Fitting a nanobody to thiamine phosphate synthase

How does a protein grip a surface that mixes small hydrocarbon side chains, exposed backbone and charged groups? Covering nonpolar surface pays, but every polar group taken out of water needs a new partner. That is the problem at this site on thiamine phosphate synthase from Maritalea. All the structures and outcomes here come from computation, and none from experiment.

The target sequence is: MRAQIYLITPPDAEPAFASTLQSVLKGTEVAAVLIQRGEREDDAYLEVAKALIPIAQNAGAAALLDNMPEAVNKLGADGVHMTGAAKEILNAVKSLKPASIVGAGGIHSKHDAMTKGELNVDYVFFGHLAPSKAADEFTPEELADWWAETMEIPAVGFDPEQTDTKVRFEFRALRENVWSAQDPATRLKQILGAAE

The starting nanobody is: QVQLVESGGGLVQAGGSLKVSCAASGRTFSDLSFAWFRQAPGKEREFVSGINIDGNTRYADSVKGRFTISRDNTKNTVSLQMDSLKPEDTAVYYCAATPLRFINVKSEYFYDYWGQGTQVTVSS

A model of the two together, with the target as the first chain:
Amino acid sequence: MRAQIYLITPPDAEPAFASTLQSVLKGTEVAAVLIQRGEREDDAYLEVAKALIPIAQNAGAAALLDNMPEAVNKLGADGVHMTGAAKEILNAVKSLKPASIVGAGGIHSKHDAMTKGELNVDYVFFGHLAPSKAADEFTPEELADWWAETMEIPAVGFDPEQTDTKVRFEFRALRENVWSAQDPATRLKQILGAAE
Amino acid sequence: QVQLVESGGGLVQAGGSLKVSCAASGRTFSDLSFAWFRQAPGKEREFVSGINIDGNTRYADSVKGRFTISRDNTKNTVSLQMDSLKPEDTAVYYCAATPLRFINVKSEYFYDYWGQGTQVTVSS
Repeated sequence: MRAQIYLITPPDAEPAFASTLQSVLKGTEVAAVLIQRGEREDDAYLEVAKALIPIAQNAGAAALLDNMPEAVNKLGADGVHMTGAAKEILNAVKSLKPASIVGAGGIHSKHDAMTKGELNVDYVFFGHLAPSKAADEFTPEELADWWAETMEIPAVGFDPEQTDTKVRFEFRALRENVWSAQDPATRLKQILGAAE
Repeated sequence: QVQLVESGGGLVQAGGSLKVSCAASGRTFSDLSFAWFRQAPGKEREFVSGINIDGNTRYADSVKGRFTISRDNTKNTVSLQMDSLKPEDTAVYYCAATPLRFINVKSEYFYDYWGQGTQVTVSS
């Protein structure tokens, strides 16, 4: 099975981004769209989410909310990506699964991965949604490589910067490498064609 | 646990019609979304059609207008009516199911339960 595409919207997307998202998703096999919250307040984020959820779903992709489990059923999203504390993630799992997807991110260590992975989440995410620099003992790739040897819960991650690992994410996360292109729709198709 | 059993496959001439069915048992049928996938020899398995818990449907571009998916919650069956069949429709057809709600999903990764498949052969 080839890697599934997990597409992450820009952190500053407005409702008008719906047309760009629709163009990019047309004729592609994107498995999930994470509607990234960024720095927005609830009302602004909900307005963007309302615009983008149907775009993702009409293209055959799961629409995921960013850290807002209470809005999943109300907005008709397919699930939520959670980066908070284990207790908050567990509450989302209990209230939303199995009818909705619950994924876990914000993972900084093997201990963190184990704690969040034991909560019956549908996936774990290794990597940063926002750009950051931190001195880490383990890269997201090293955590994902270790995870693949020890656990069966699917992993999501960005393309590795270092090629000496053998990590294969079940879900390949894409973001600025699509949106920064002059023609994002063409760029995504190039990325998908190169992955073959 | 959910068990899925496909039936109705066979040999049919190009331009003909065929109906494949999927019987589901084990878990409450009305809590599941279903899809048909197909796999031709030497090719990857591909999405054909899906029907979610709410009855919303989706079709691959290659079959849109020729295939119709339906579900019968009283008989616990999902059916795929295939009209205007072409030789390129020749494949093993798989029924798949998931408890996910509100999702019209093409990715096979989201389907937890799979049948063993039924062969459909379209001759010229």

Numbering runs sequentially along each chain, without an antibody scheme. The nanobody binds mainly through CDR3 in the model, and every substitution is in a CDR3 position unless I say otherwise. Each candidate is built from, and compared with, the best design so far, which I call the template.

We begin with Arg58→Ser in CDR2, Ser107→Val and Phe110→Leu. Arg58 hydrogen-bonds to the backbone of target Gln57 and Asn58, Ser107 to target Gln4, and Phe110 rests on target Ala31, Ala62, Ile101 and Phe171. Predicted binding is greatly reduced, with no reliable pose. Polar bonds and an aromatic contact are put at risk together, so we cannot separate their effects.

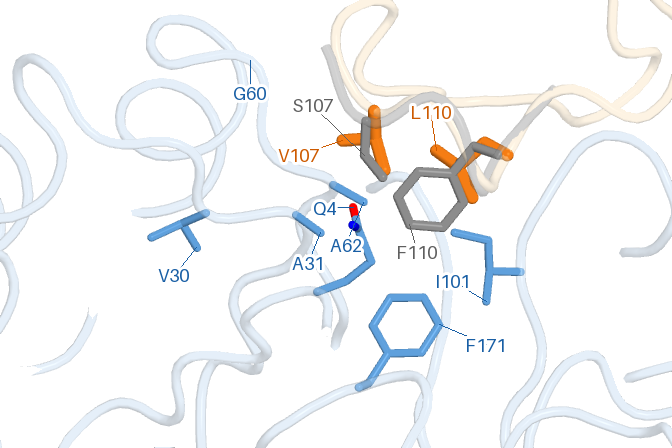
Phe110→Leu and Ser107→Val on the template's pose near target Gln4, Ala31 and Phe171, with old side chains gray, new ones orange and target residues blue. Throughout, dashed lines are the polar contacts of just the one model drawn; the discussion ignores those that don't recur across predictions.

Next come Leu100→Asp and Ser107→Thr. The leucine lies against target Ser100 and Ile101, while the serine bonds to target Gln4. The pair is predicted to be severely damaging, and the model cannot place the nanobody confidently. Putting a carboxylate against nonpolar surface may be costly.

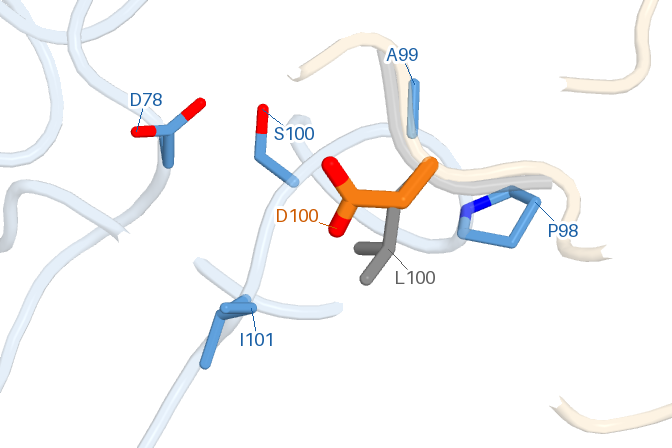
Leu100→Asp on the template's pose, near target Asp78, Ser100 and Ile101.

Now take Arg27→Asp in CDR1, Phe102→Leu and Phe110→Leu. Arg27 grazes target Pro98, Phe102 brushes target Gly76 through Asp78, and Phe110 covers its hydrophobic patch. This candidate ranks far lower, without a convincing pose. Phe110 has the most substantial contacts of the three, making its loss a suspect.

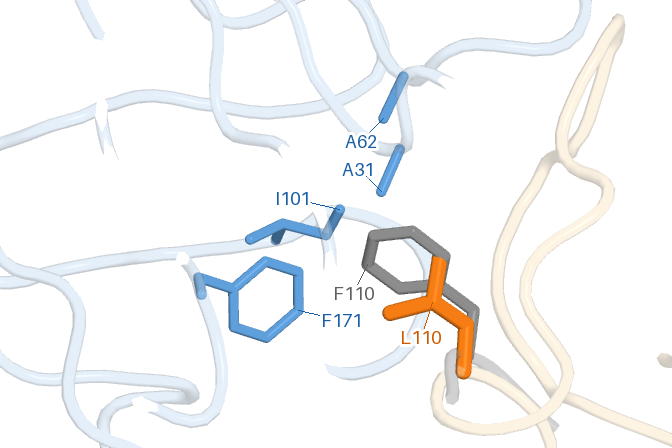
Phe110→Leu on the template's pose, beside target Ala31, Ala62, Ile101 and Phe171.

Consider Arg58→His in CDR2 with Tyr109→Phe. The arginine bonds to target backbone, and the tyrosine packs against target Pro154 and Phe171. Predicted affinity is higher, and both substitutions enter the template. Phe109 keeps those ring contacts, His58 finds no stable partner, and the nanobody's Asn104 now bonds to the backbone of target Gln57. The tyrosine hydroxyl appears dispensable, though either substitution could supply the gain.

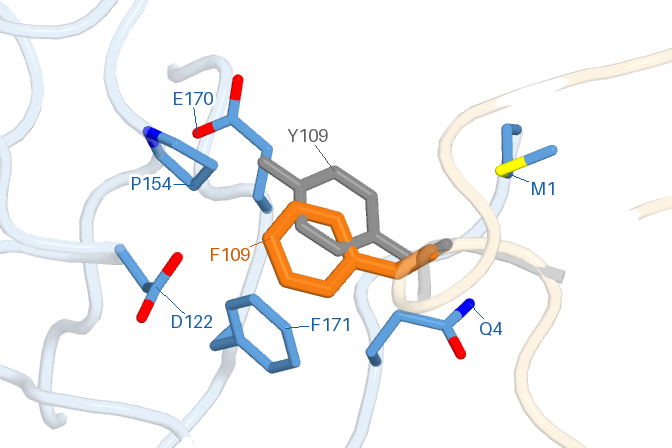
Tyr109→Phe beside target Pro154, Glu170 and Phe171.

The following candidate carries Leu100→Phe, Phe102→Arg and Ser107→Phe. The old residues touch target Ser100 and Ile101, Asp78, and Gln4 and Ala31, respectively. It ranks much lower, and no dependable pose emerges. Two new rings may demand more room than the surface offers.

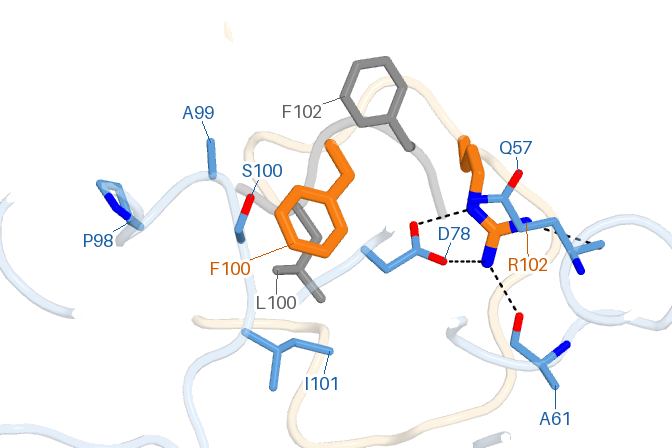
Leu100→Phe and Phe102→Arg near target Asp78, Ala99 and Ile101.

What about Ile103→His and Ser107→Thr? Ile103 only skims target Asp78, and Ser107 bonds to target Gln4. Predicted binding is reduced. His103 makes hydrogen bonds to target Gln57, Asp78 and the Gly76 backbone, but Thr107 merely packs against Gln4 and Ala31, and the nanobody's Glu108 leaves target Met1. The new bonds may not repay those losses.

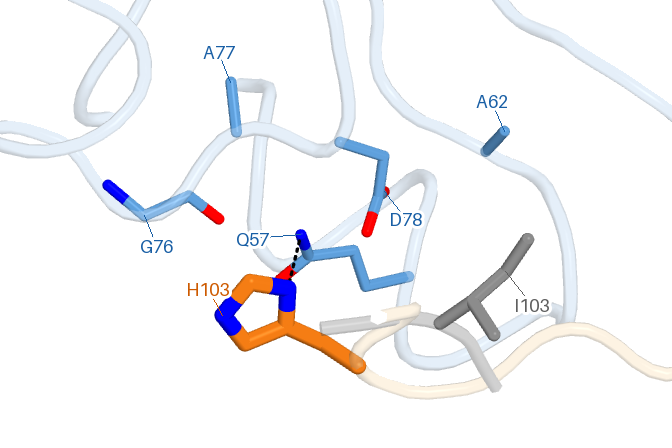
Ile103→His among target Gln57, Gly76 and Asp78.

We turn to Lys106→Arg and Phe110→Asn. Lys106 pairs its backbone with that of target Gly60, and Phe110 sits on the hydrophobic patch. Predicted affinity is far lower, and the pose is uncertain. Arginine could in principle keep a backbone bond, so the likelier cause is a small polar amide replacing the ring.

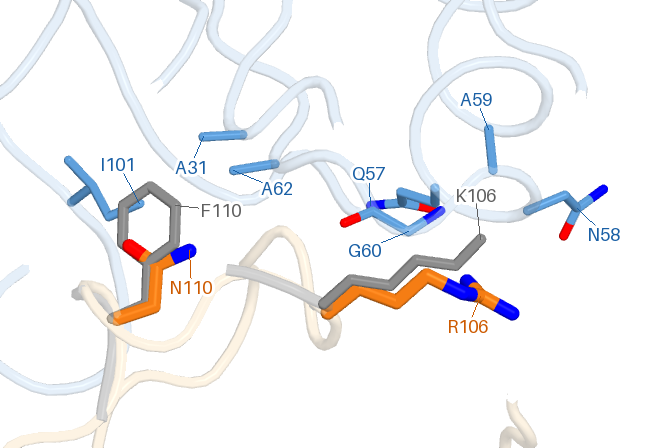
Phe110→Asn and Lys106→Arg on the template's pose, near target Ala31, Gly60 and Ile101.

Here are three together: Ile103→Ser, Asn104→Pro and Lys106→Leu. Ile103 lightly touches target Asp78, Asn104 bonds to the target's Gln57 backbone, and Lys106 to its Gly60 backbone. The combination is predicted to be strongly advantageous and becomes the template. Ser103 bonds to Asp78 through both side chain and backbone. Leu106 keeps the Gly60 bond and adds packing on target Glu29, while the nanobody's His58 settles on target Ala59 and Gly60. Pro104 gives up the Gln57 bond but may stiffen the loop. The credit belongs to the set.

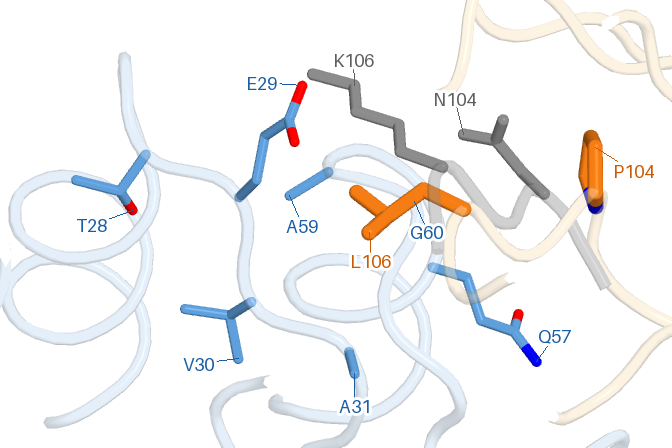
Lys106→Leu and Asn104→Pro near target Glu29, Gln57 and Gly60.

Then we have Leu100→Gly and Phe102→Tyr. The leucine contacts target Ser100 and Ile101, and the phenylalanine now lies on target Gly76 and Ala77. Predicted binding is improved, and we carry both forward. Gly100 hardly touches the target, but Tyr102 spreads across target Asp78, Ala99, Ser100 and Ile101 and makes a backbone-to-backbone bond with Ala99. Plausibly, removing the leucine lets the ring take over its space.

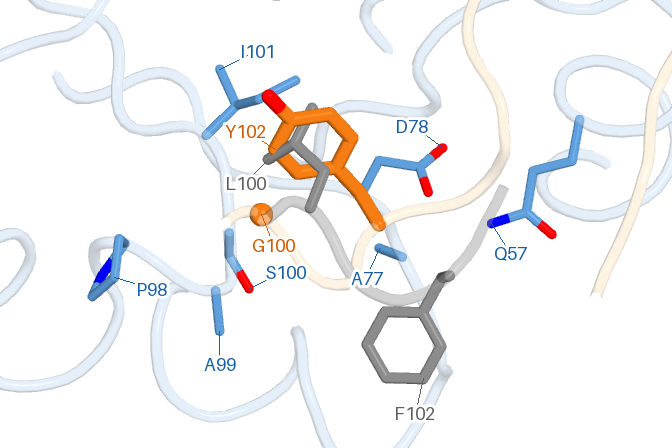
Phe102→Tyr and Leu100→Gly beside target Asp78, Ala99, Ser100 and Ile101.

Our next pair is Ser107→Ala and Glu108→Asp. Ser107 bonds to target Gln4, while Glu108 makes only glancing contact with target Met1 and Gln4. The candidate ranks lower. Ala107 retains target Ala31, and Asp108 takes up a bond to Gln4, but the nanobody's Phe109 loses Gln4 and its Phe110 loses target Phe171. Moving the bond to a neighbor may unsettle the rings.

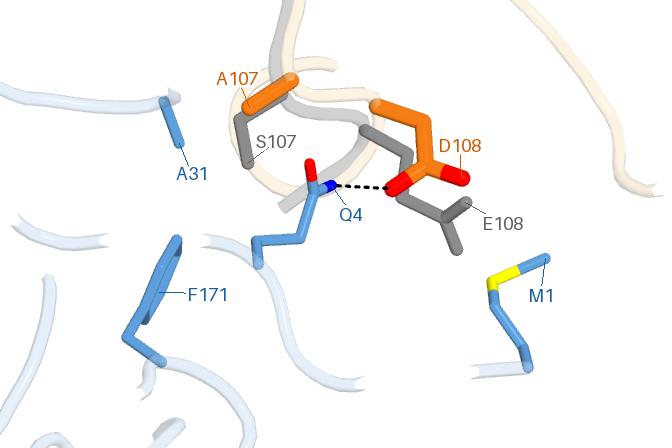
Ser107→Ala and Glu108→Asp near target Met1, Gln4 and Ala31.

Now look at Pro99→Asn, Ser103→Thr and Phe109→Thr. Pro99 rests on target Pro98, Ser103 bonds to target Asp78, and Phe109 contacts target Gln4, Pro154, Glu170 and Phe171. These substitutions are predicted to be damaging. Asn99 and Thr103 preserve the old contacts, and Thr109 even adds hydrogen bonds to Gln4 and Glu170. Contacts alone do not explain the decline, though threonine offers less nonpolar surface than a ring.

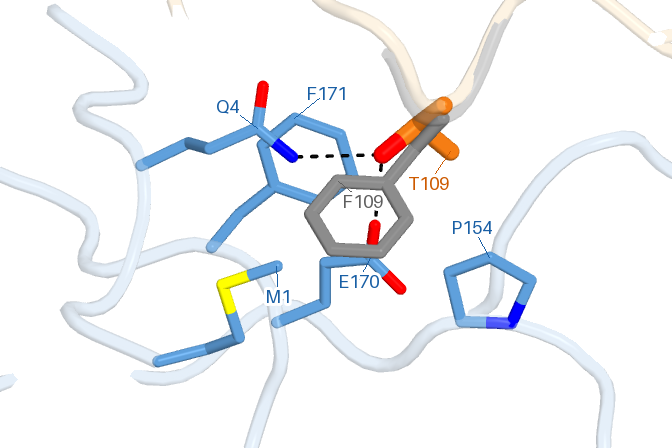
Phe109→Thr among target Gln4, Pro154, Glu170 and Phe171.

Another candidate combines Arg101→Lys, Val105→Ile and Ser107→Leu. Arg101 pairs backbones with target Ala99, Val105 touches target Ala62, and Ser107 bonds to target Gln4. Predicted affinity is much lower, with no trustworthy pose. The first two substitutions are conservative, which points tentatively to leucine's bulk and missing hydroxyl.

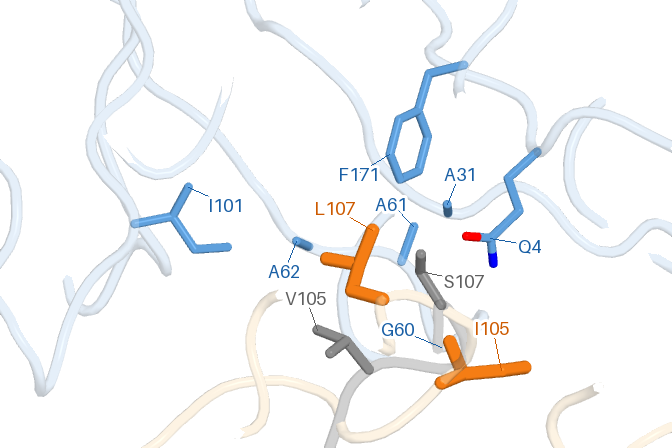
Ser107→Leu and Val105→Ile near target Gln4, Ala31 and Ala62.

Take Ser103→Phe with Ser107→Leu. These serines hydrogen-bond to target Asp78 and Gln4, respectively. The result ranks far lower, and the model finds no settled arrangement. Neither replacement side chain can hydrogen-bond, and both may crowd their polar neighbors.

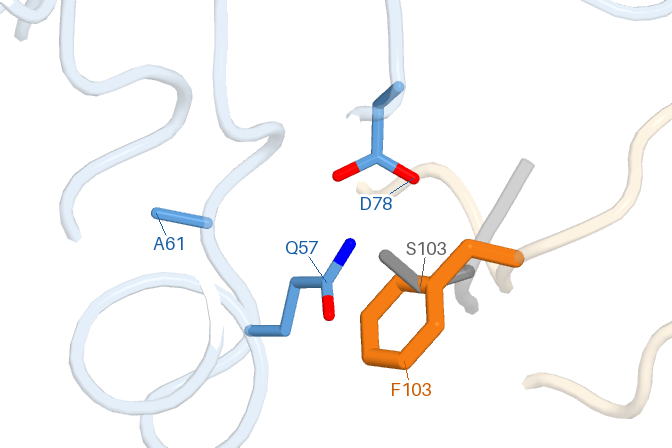
Ser103→Phe near target Gln57, Ala61 and Asp78.

We move to Gly100→Ser and Tyr102→Arg. Gly100 grazes target Pro98 and Ala99, and Tyr102 covers target Asp78 and Ala99 through Ile101. Predicted binding is reduced. The new serine barely reaches Ala99, while Arg102 shifts to target Gly76 through Asp78 and bonds to the Ala77 backbone. Despite added contacts elsewhere, giving up the tyrosine's packing and backbone bond probably costs more.

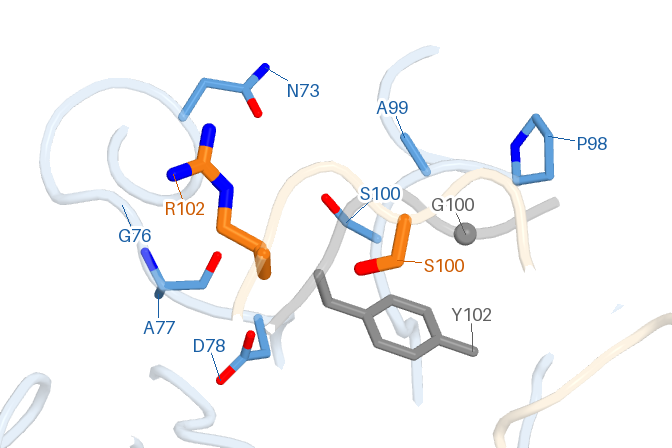
Tyr102→Arg and Gly100→Ser near target Ala77, Asp78 and Ala99.

Consider also His58→Arg in CDR2 and Tyr102→Asn. His58 lies on target Ala59 and Gly60, and Tyr102 on the surface around target Ala99. Predicted affinity is lower. Arg58 keeps the packing and bonds to the backbone of target Asn58, but Asn102 holds no lasting contact. The nanobody's Ser103 also loses its side-chain bond to target Asp78, and its Asp112 approaches the like-charged target Asp122. The tyrosine may therefore support its neighbors too.

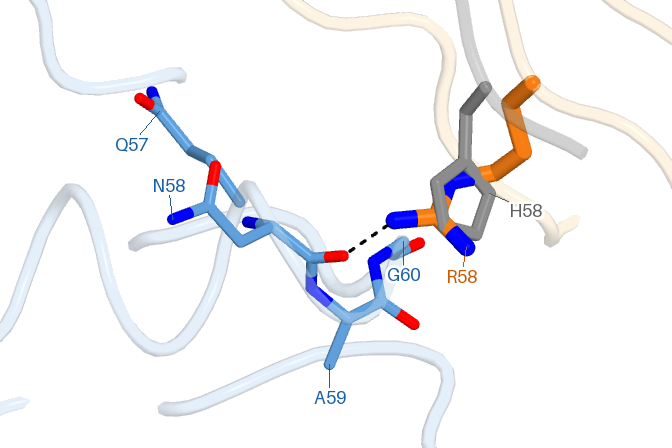
His58→Arg beside target Gln57, Asn58, Ala59 and Gly60.

The best design overall is thus the template that gained Gly100 and Tyr102, and it also carries His58, Ser103, Pro104, Leu106 and Phe109. It ranks far higher than the start, with a confidently predicted interface.

Its sequence is: QVQLVESGGGLVQAGGSLKVSCAASGRTFSDLSFAWFRQAPGKEREFVSGINIDGNTHYADSVKGRFTISRDNTKNTVSLQMDSLKPEDTAVYYCAATPGRYSPVLSEFFYDYWGQGTQVTVSS

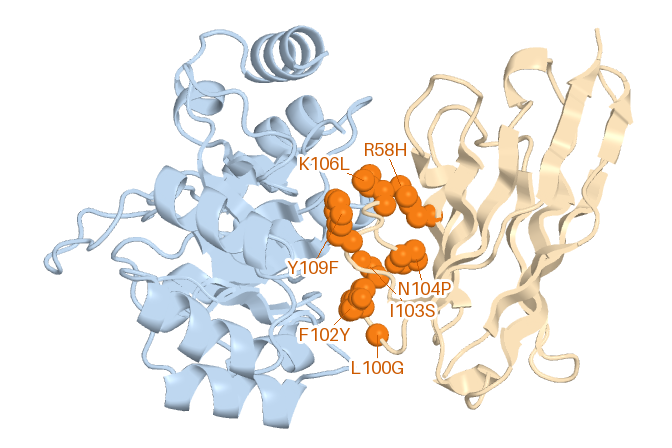
The final complex, with the target pale blue, the nanobody pale orange and side chains that differ from the start as orange spheres.

So what does this target want? The predictions favor aromatic rings at three nanobody positions: Tyr102 over target Ala99 through Ile101, Phe109 against target Pro154 and Phe171, and Phe110 against target Ile101 and Phe171. They favor small hydroxyl side chains at 103 and 107, bonding to target Asp78 and Gln4. Backbone bonds from binder positions 101 and 102 to target Ala99, and from 106 to target Gly60, secure the loop, with Gly100, Pro104 and Leu106 as the preferred companions.

The predictions argue against bulk at binder positions 103 and 107, an acid or a ring at 100, and trading the aromatic side chains for smaller or charged ones, even when new hydrogen bonds appear. Every replacement of Ser107 or Phe110 comes in a candidate that ranks lower. Because substitutions always arrive in groups, these preferences remain inferences, but together they favor keeping broad ring contacts and compact polar anchors side by side.